# Minibinder contacts with a DRTGG domain-containing protein

The target is a DRTGG domain-containing protein from Eubacteriales Family XIII. Incertae Sedis.

Target sequence: MTLLEINSIIEGKILTKNPDLNLELINAFSSDVISHIVTYASDKSILITAVYNPQILKTAEMKGVQCVILIGIYEPEPSLITLANSLGITLLRSTFSMYVTCGKLYSRGLQGAF

Starting binder: SSEEEEILEEMAETLDTIITILARLYKAVKNSGKDDDPVFRKAKKFLEYVISPLMELGMEVEERLERVRRAQ

Predicted starting complex, target first:
């Protein structure tokens, strides 16, 4: 599933510059807990989270995650977007809840990381 | 207090430095492709185990720092 398809499914907003719309993602992992992300996320995973903290992006980068979906209606601080750009992570925002965002992607065939 | 703020700032900076160094090592181990080697596998798991609580502590320190700054 491409980044473009994912953003369309979640009716999302791309927050970062120069997204690779053809980037291929094979599974998703949703969590707000750093230790779970460190354990279970991988290179081709989308990370879905409600946590707007730089540590989420640093964790994602460490695991090789290239796409993060932020849950909620909040605009992230500009510094978070700048960090995502500098780490090469595409940051998407979904205004749907965690469950609905996950459900929309899962129903279209995006597998869980486990 | 301004003393508490200064301590929290130092903690945040030091934790960020430690995490950056450990994450760089983790990426080297992960990107080596040596997951079948017992030493490399153990190193990868150990770094995951150590980095996670450091990142969580860093988040807690940043949250406390925000509260201290807003209370002034």
């Amino acid at each position: 599933m491409t980044l473009l398809e994912i953003n369309s499914i979640i009716e999302g907003k791309i927050l970062t510059k120069n997204p690779d719309l053809n980037l291929e993602l094979i599974n998703a992992f949703s969590s707000d807990v750093i230790s779970h992300i460190v354990t279970y996320a991988s290179d081709k995973s989308i990370l879905i989270t409600a946590v707007y903290n730089p540590q989420i992006l640093k964790t994602a980068e460490m695991k090789g995650v290239q796409c993060v979906i932020l849950i909620g209606i909040y605009e992230p601080e500009p510094s978070l977007i700048t960090l995502a750009n500098s780490l090469g992570i595409t940051l998407l925002r979904s205004t749907f809840s965690m469950y609905v965002t996950c459900g929309k992607l899962y129903s279209r065939g995006l597998q869980g990381a486990f | 207090s301004s003393e508490e703020e200064e301590i929290l700032e130092e903690m945040a900076e030091t934790l960020d430095t430690i995490i950056t160094i450990l994450a760089r090592l983790y990426k080297a181990v992960k990107n080596s492709g040596k997951d079948d080697d017992p030493v490399f596998r153990k190193a990868k798991k150990f770094l995951e185990y150590v980095i996670s609580p450091l990142m969580e502590l860093g988040m807690e320190v940043e949250e406390r720092l925000e509260r201290v700054r807003r209370a002034q």

Every structure and change in binding described here is computed, not measured.

## Around target Q55, K58 and M62

Step 1. Carrying D16L, the binder is predicted to attach less firmly. D16, on binder helix 1, forms a salt bridge with target K58. Leucine cannot pair with that charge, which may explain the loss, though the variant cannot be placed reliably on the target. The starting binder remains the parent sequence.

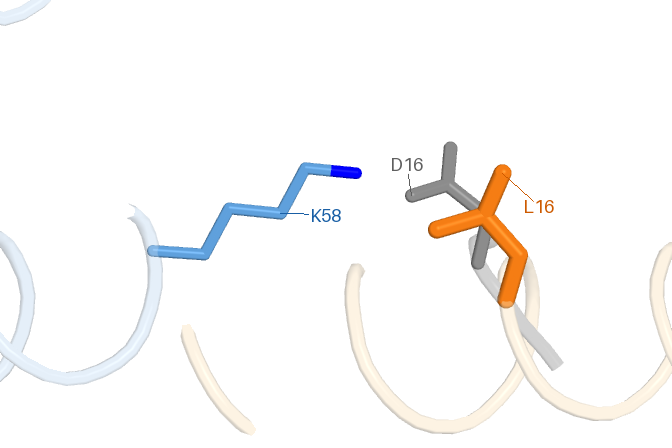
D16L beside target K58, with the old side chain in gray, the new one in orange and the target in blue. Throughout, dashed lines are the polar contacts of just the one model drawn; the text counts only contacts that most of the models share.

Step 2. The M55L/E62D variant is predicted to perform far better than the parent sequence, and takes its place. On helix 2, L55 keeps methionine's contacts with target I34 and T59 but gives up Q55 and K58. Binder D62 gains a hydrogen bond to target Q55, where glutamate has no lasting partner. Either the compact leucine or the shorter acid could be responsible.

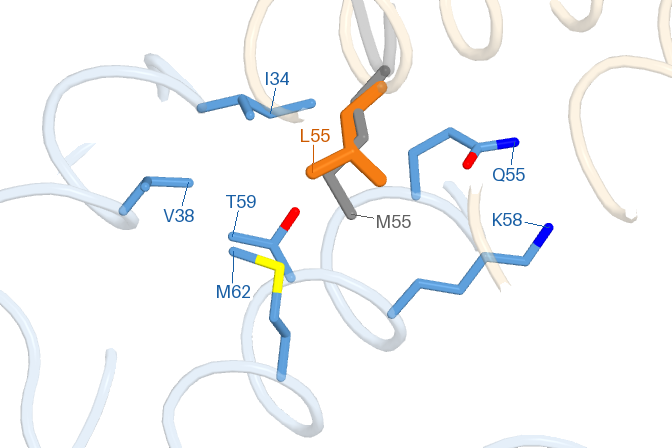
M55L among target I34, V38, Q55, K58, T59 and M62.

Step 3. For I51L/G58A, predicted affinity rises, and both replacements are kept. Binder L51 rests against target M62 as isoleucine does, while A58 settles against target Q55, which glycine only grazes. Alanine adds a methyl group and generally stabilizes helices, but its share of the gain is not isolated.

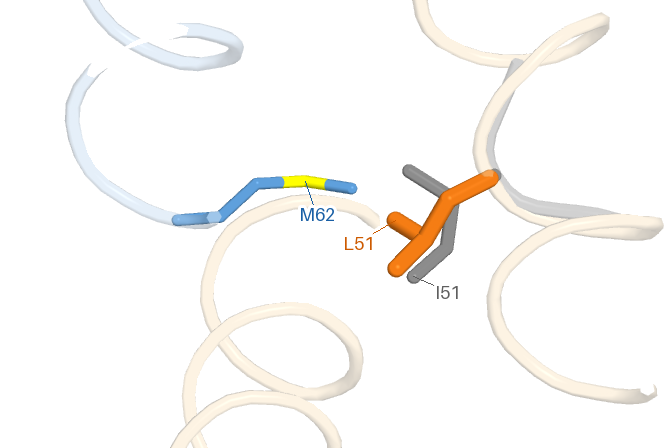
I51L next to target M62.

## Helix 1 and target E61 to K63

Step 4. With K27M/D62E, the binder is expected to hold far less firmly, and the pair is dropped. Binder M27 still lies against target E61 and M62 but lacks lysine's salt bridge to E61. Binder E62 loses the hydrogen bond to target Q55 and only brushes it and N53. Both lost polar interactions may matter.

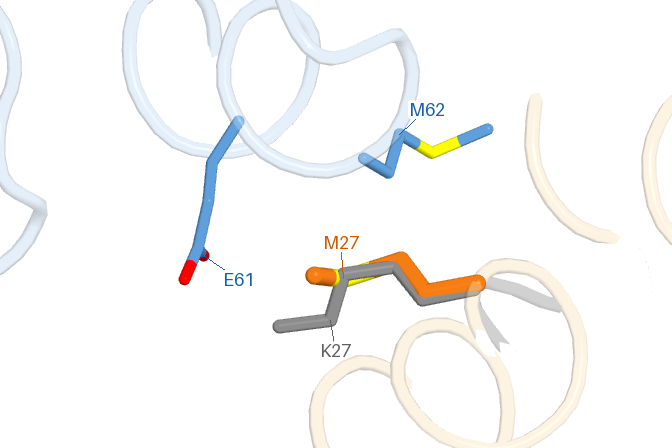
K27M with target E61 and M62.

Step 5. K30Q performs worse than the parent sequence in the prediction, so lysine stays. Binder K30 leans on target K63, whereas glutamine finds no consistent contact, perhaps because it has less reach.

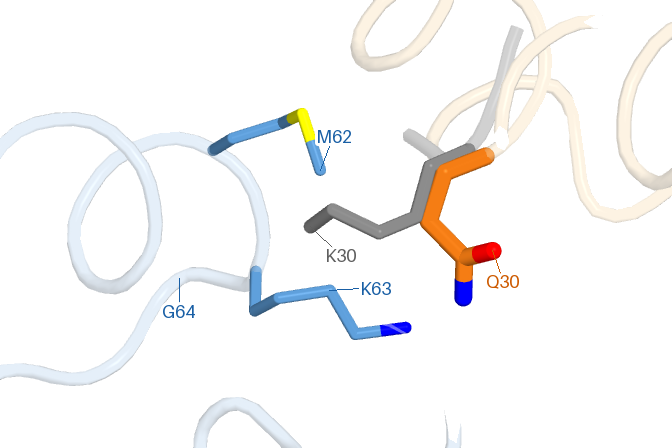
K30Q near target M62, K63 and G64.

## Helix 2 and target I34 to V38

Step 6. For S52T, computed affinity rises, and the replacement joins the parent sequence. Both side chains sit against target S35, and binder E56 loses a hydrogen bond to the S35 backbone. The contacts do not explain the gain, although threonine's extra methyl might improve the fit.

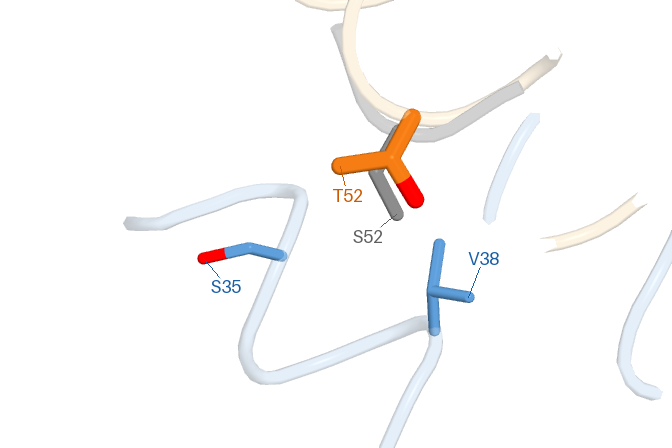
S52T beside target S35 and V38.

Step 7. Carrying E56H, the binder is predicted to attach less firmly, so glutamate stays. Binder E56 lies against target I34, which histidine hardly reaches. The rigid ring may follow this surface less well than a flexible chain.

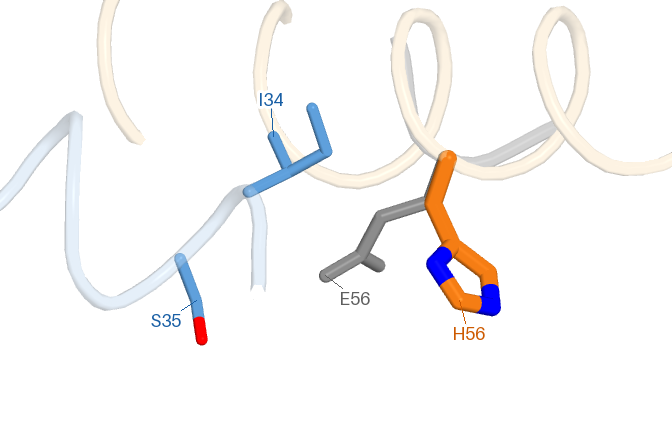
E56H with target I34 and S35.

Step 8. I19F/E48K is expected to perform worse than the parent sequence and is set aside. Binder F19 meets target K58, where isoleucine only skims target Q55. Binder K48 still covers target V38, but the salt bridge to target K63 gives way to two neighboring positive charges, a plausible penalty. Binder Y26 also loses its hold on target K63, and binder K27 its contact with target M62.

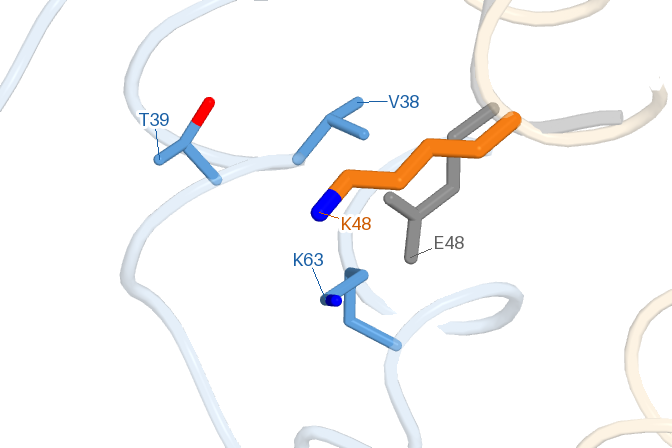
E48K among target V38, T39 and K63.

Step 9. For E56D/M59A, predicted affinity falls sharply, and neither replacement is kept. Binder D56 still touches target I34. Binder M59 spans target I34, V51, N53, Q55 and I56, whereas alanine manages only contact with Q55 and a backbone hydrogen bond to N53. Uncovering that largely hydrophobic patch is the likelier cause, though the pair leaves this open.

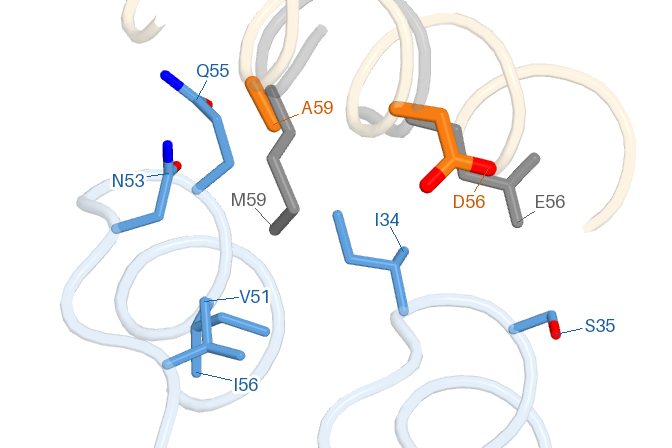
M59A and E56D with target I34, S35, V51, N53, Q55 and I56.

## Helix 1 from E10 to Y26

Step 10. With D16Y/Y26W, the binder is modelled as attaching far less firmly, and the parent sequence stands. The replacements remove the acid that pairs with target K58 and the tyrosine that lies on target M62 and K63 and hydrogen-bonds to K63. No dependable bound arrangement emerges, so the new rings' contacts are unknown.

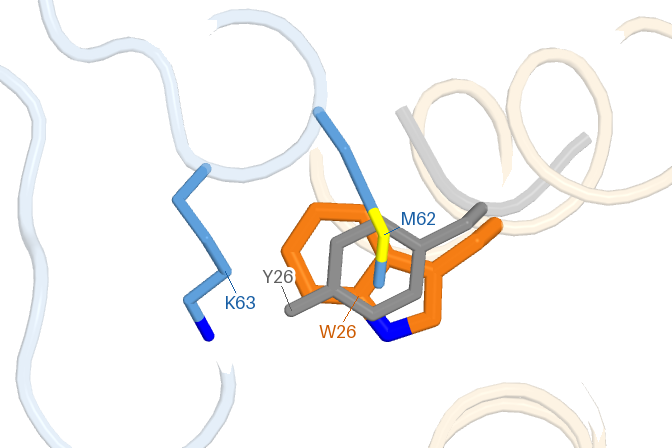
Y26W beside target M62 and K63.

Step 11. Y26Q is predicted to perform far worse than the parent sequence and is discarded. Glutamine still touches target M62 but loses both the packing and the hydrogen bond with K63. Binder K27 stops resting on target E61 and M62, and binder K30 trades target K63 for a hydrogen bond to the M62 backbone. New contacts from binder T52 to target V38 and binder L55 to target Q55 apparently cannot compensate.

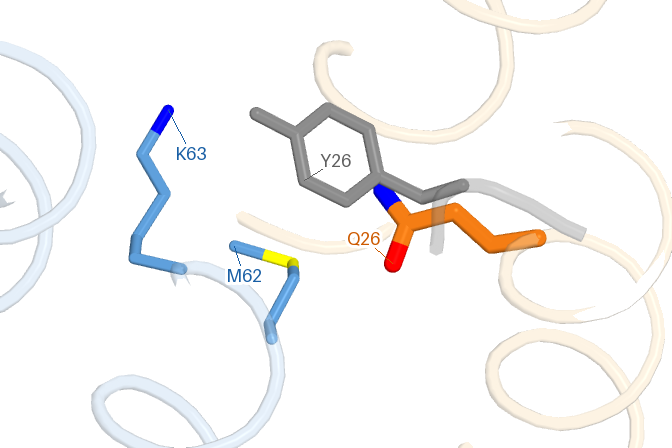
Y26Q with target M62 and K63.

Step 12. For E10R, predicted affinity stays about level, and the replacement is not adopted. Neither side chain engages the target consistently, which probably explains why reversing the charge matters little.

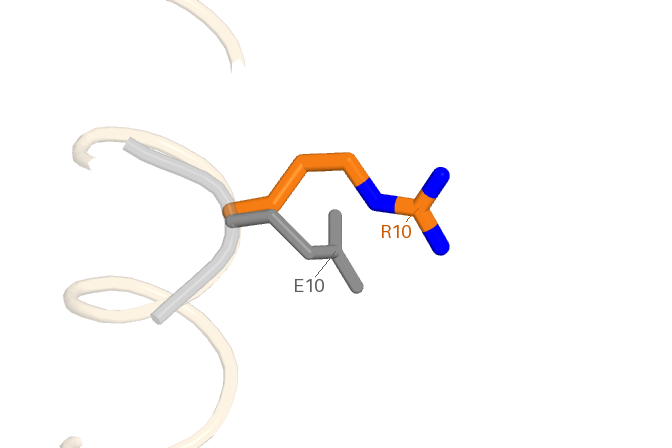
E10R, with no target residue near enough to draw.

## Polar contacts along both helices

Step 13. Carrying E48D/E56D, the binder is expected to attach far less firmly, so both glutamates stay. In the parent sequence, E48 lies on target V38 and pairs with K63, while E56 meets target I34. Aspartate keeps the charge but is one carbon shorter, suggesting that reach matters. The variant's placement is too uncertain to show which contact suffers.

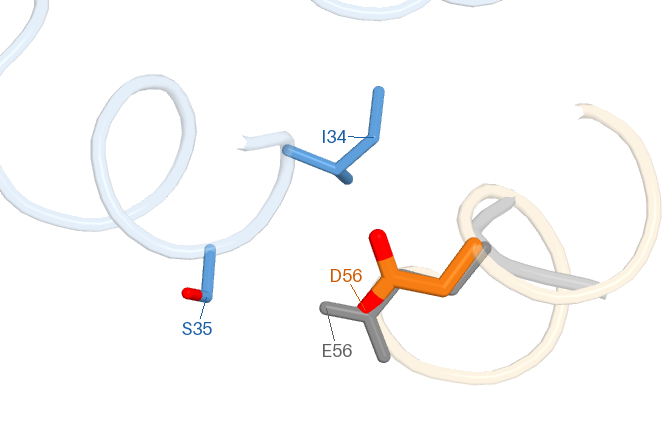
E56D near target I34 and S35.

Step 14. A58L/D62E performs far worse than the parent sequence in the prediction and is dropped. Binder L58 touches target Q55, as alanine does. Binder D62 by now hydrogen-bonds to both target N53 and Q55, and glutamate keeps only the Q55 bond. Steps 2 and 4 also point toward aspartate, but position 62 never changes alone, and leucine's bulk may contribute.

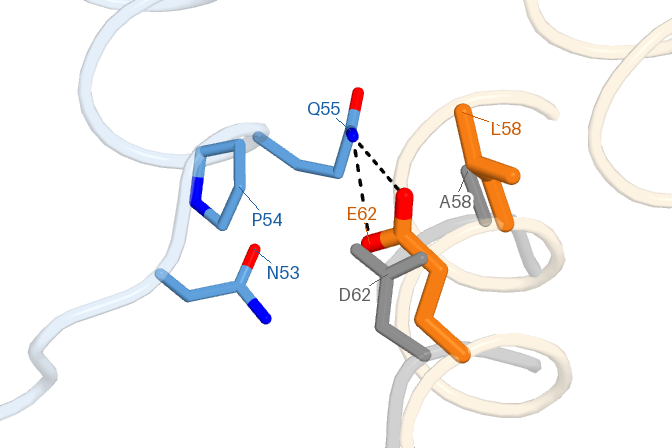
D62E and A58L with target N53, P54 and Q55.

Step 15. For E6R, computed affinity is roughly unchanged, and the parent sequence stands. This early helix 1 position makes no lasting target contact with either charge.

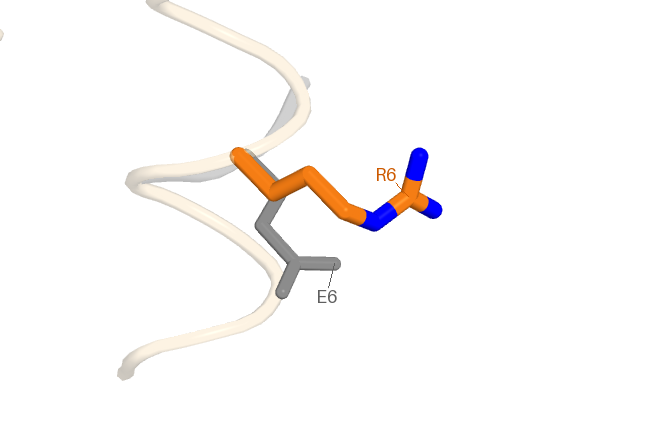
E6R, with no target residue within drawing range.

Step 16. With K27H, the binder is predicted to hold far less firmly, so lysine stays. Histidine still lies against target E61 and M62, but a hydrogen bond replaces the salt bridge to E61. Binder Y26 lets go of target K63, and target M62 loses binder L55 while gaining binder E48. Histidine is mostly neutral, so this result, like step 4, suggests that the position benefits from a positive charge.

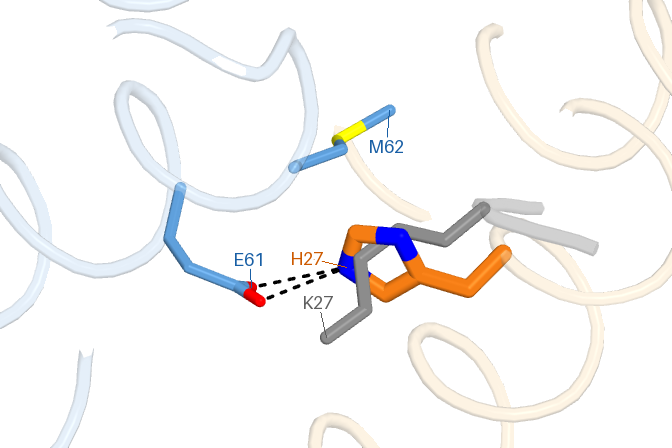
K27H beside target E61 and M62.

Step 17. A23I is predicted to perform better than the parent sequence and is kept. On helix 1, alanine touches only target M62, while isoleucine also reaches target K58. The larger hydrophobic surface seems to outweigh the packing lost between binder K27 and target M62, and between binder Y26 and K30 and target K63.

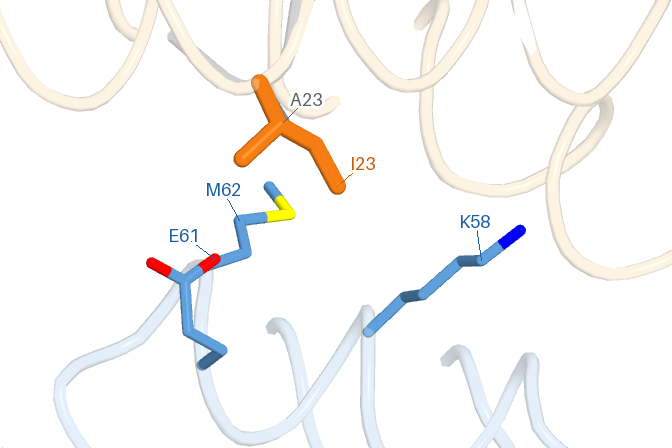
A23I among target K58, E61 and M62.

## The whole interface

The best design carries A23I/I51L/S52T/M55L/G58A/E62D. It is predicted to bind far better than the starting binder, and its interface is modelled with confidence.

Final binder: SSEEEEILEEMAETLDTIITILIRLYKAVKNSGKDDDPVFRKAKKFLEYVLTPLLELAMEVDERLERVRRAQ

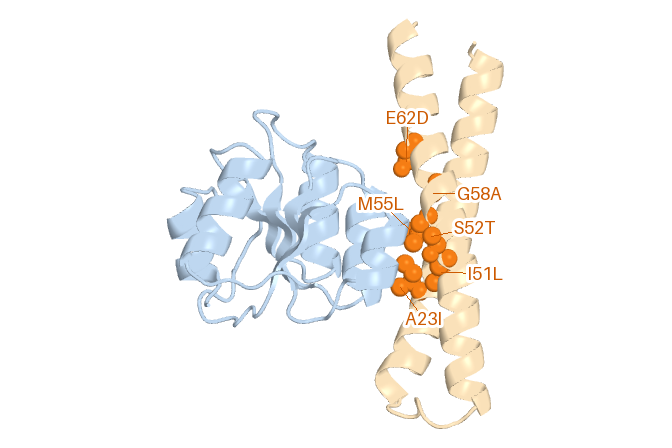
The final complex, with the target in pale blue, the binder in pale orange and the side chains that differ from the start as orange spheres.

The predictions favor a hydrophobic center. Binder I23 and L51 cover target M62, binder L55 meets target I34 and T59, and the long binder M59 spreads over the patch around target I34, V51 and I56. Beside them, the small binder residues T52 and A58 fit against target S35 and Q55, respectively.

Around that center, they favor matched polar partners: acids at binder 16 and 48 for target K58 and K63, lysine at binder 27 for target E61, and tyrosine at binder 26 to cover target M62 and hydrogen-bond to K63. A short acid at binder 62 appears to suit target N53 and Q55, and glutamate at binder 56 suits target I34. Support for binder positions 48, 51, 55, 58, 59 and 62 comes only from paired replacements.

The predictions argue against removing or reversing the paired charges, shortening E48 and E56 together, or introducing Y26Q, K30Q or E56H into the binder. Trimming binder M59 or lengthening binder D62 is probably also best avoided. Charge reversals at binder 6 and 10, away from the contacts, bring no predicted benefit.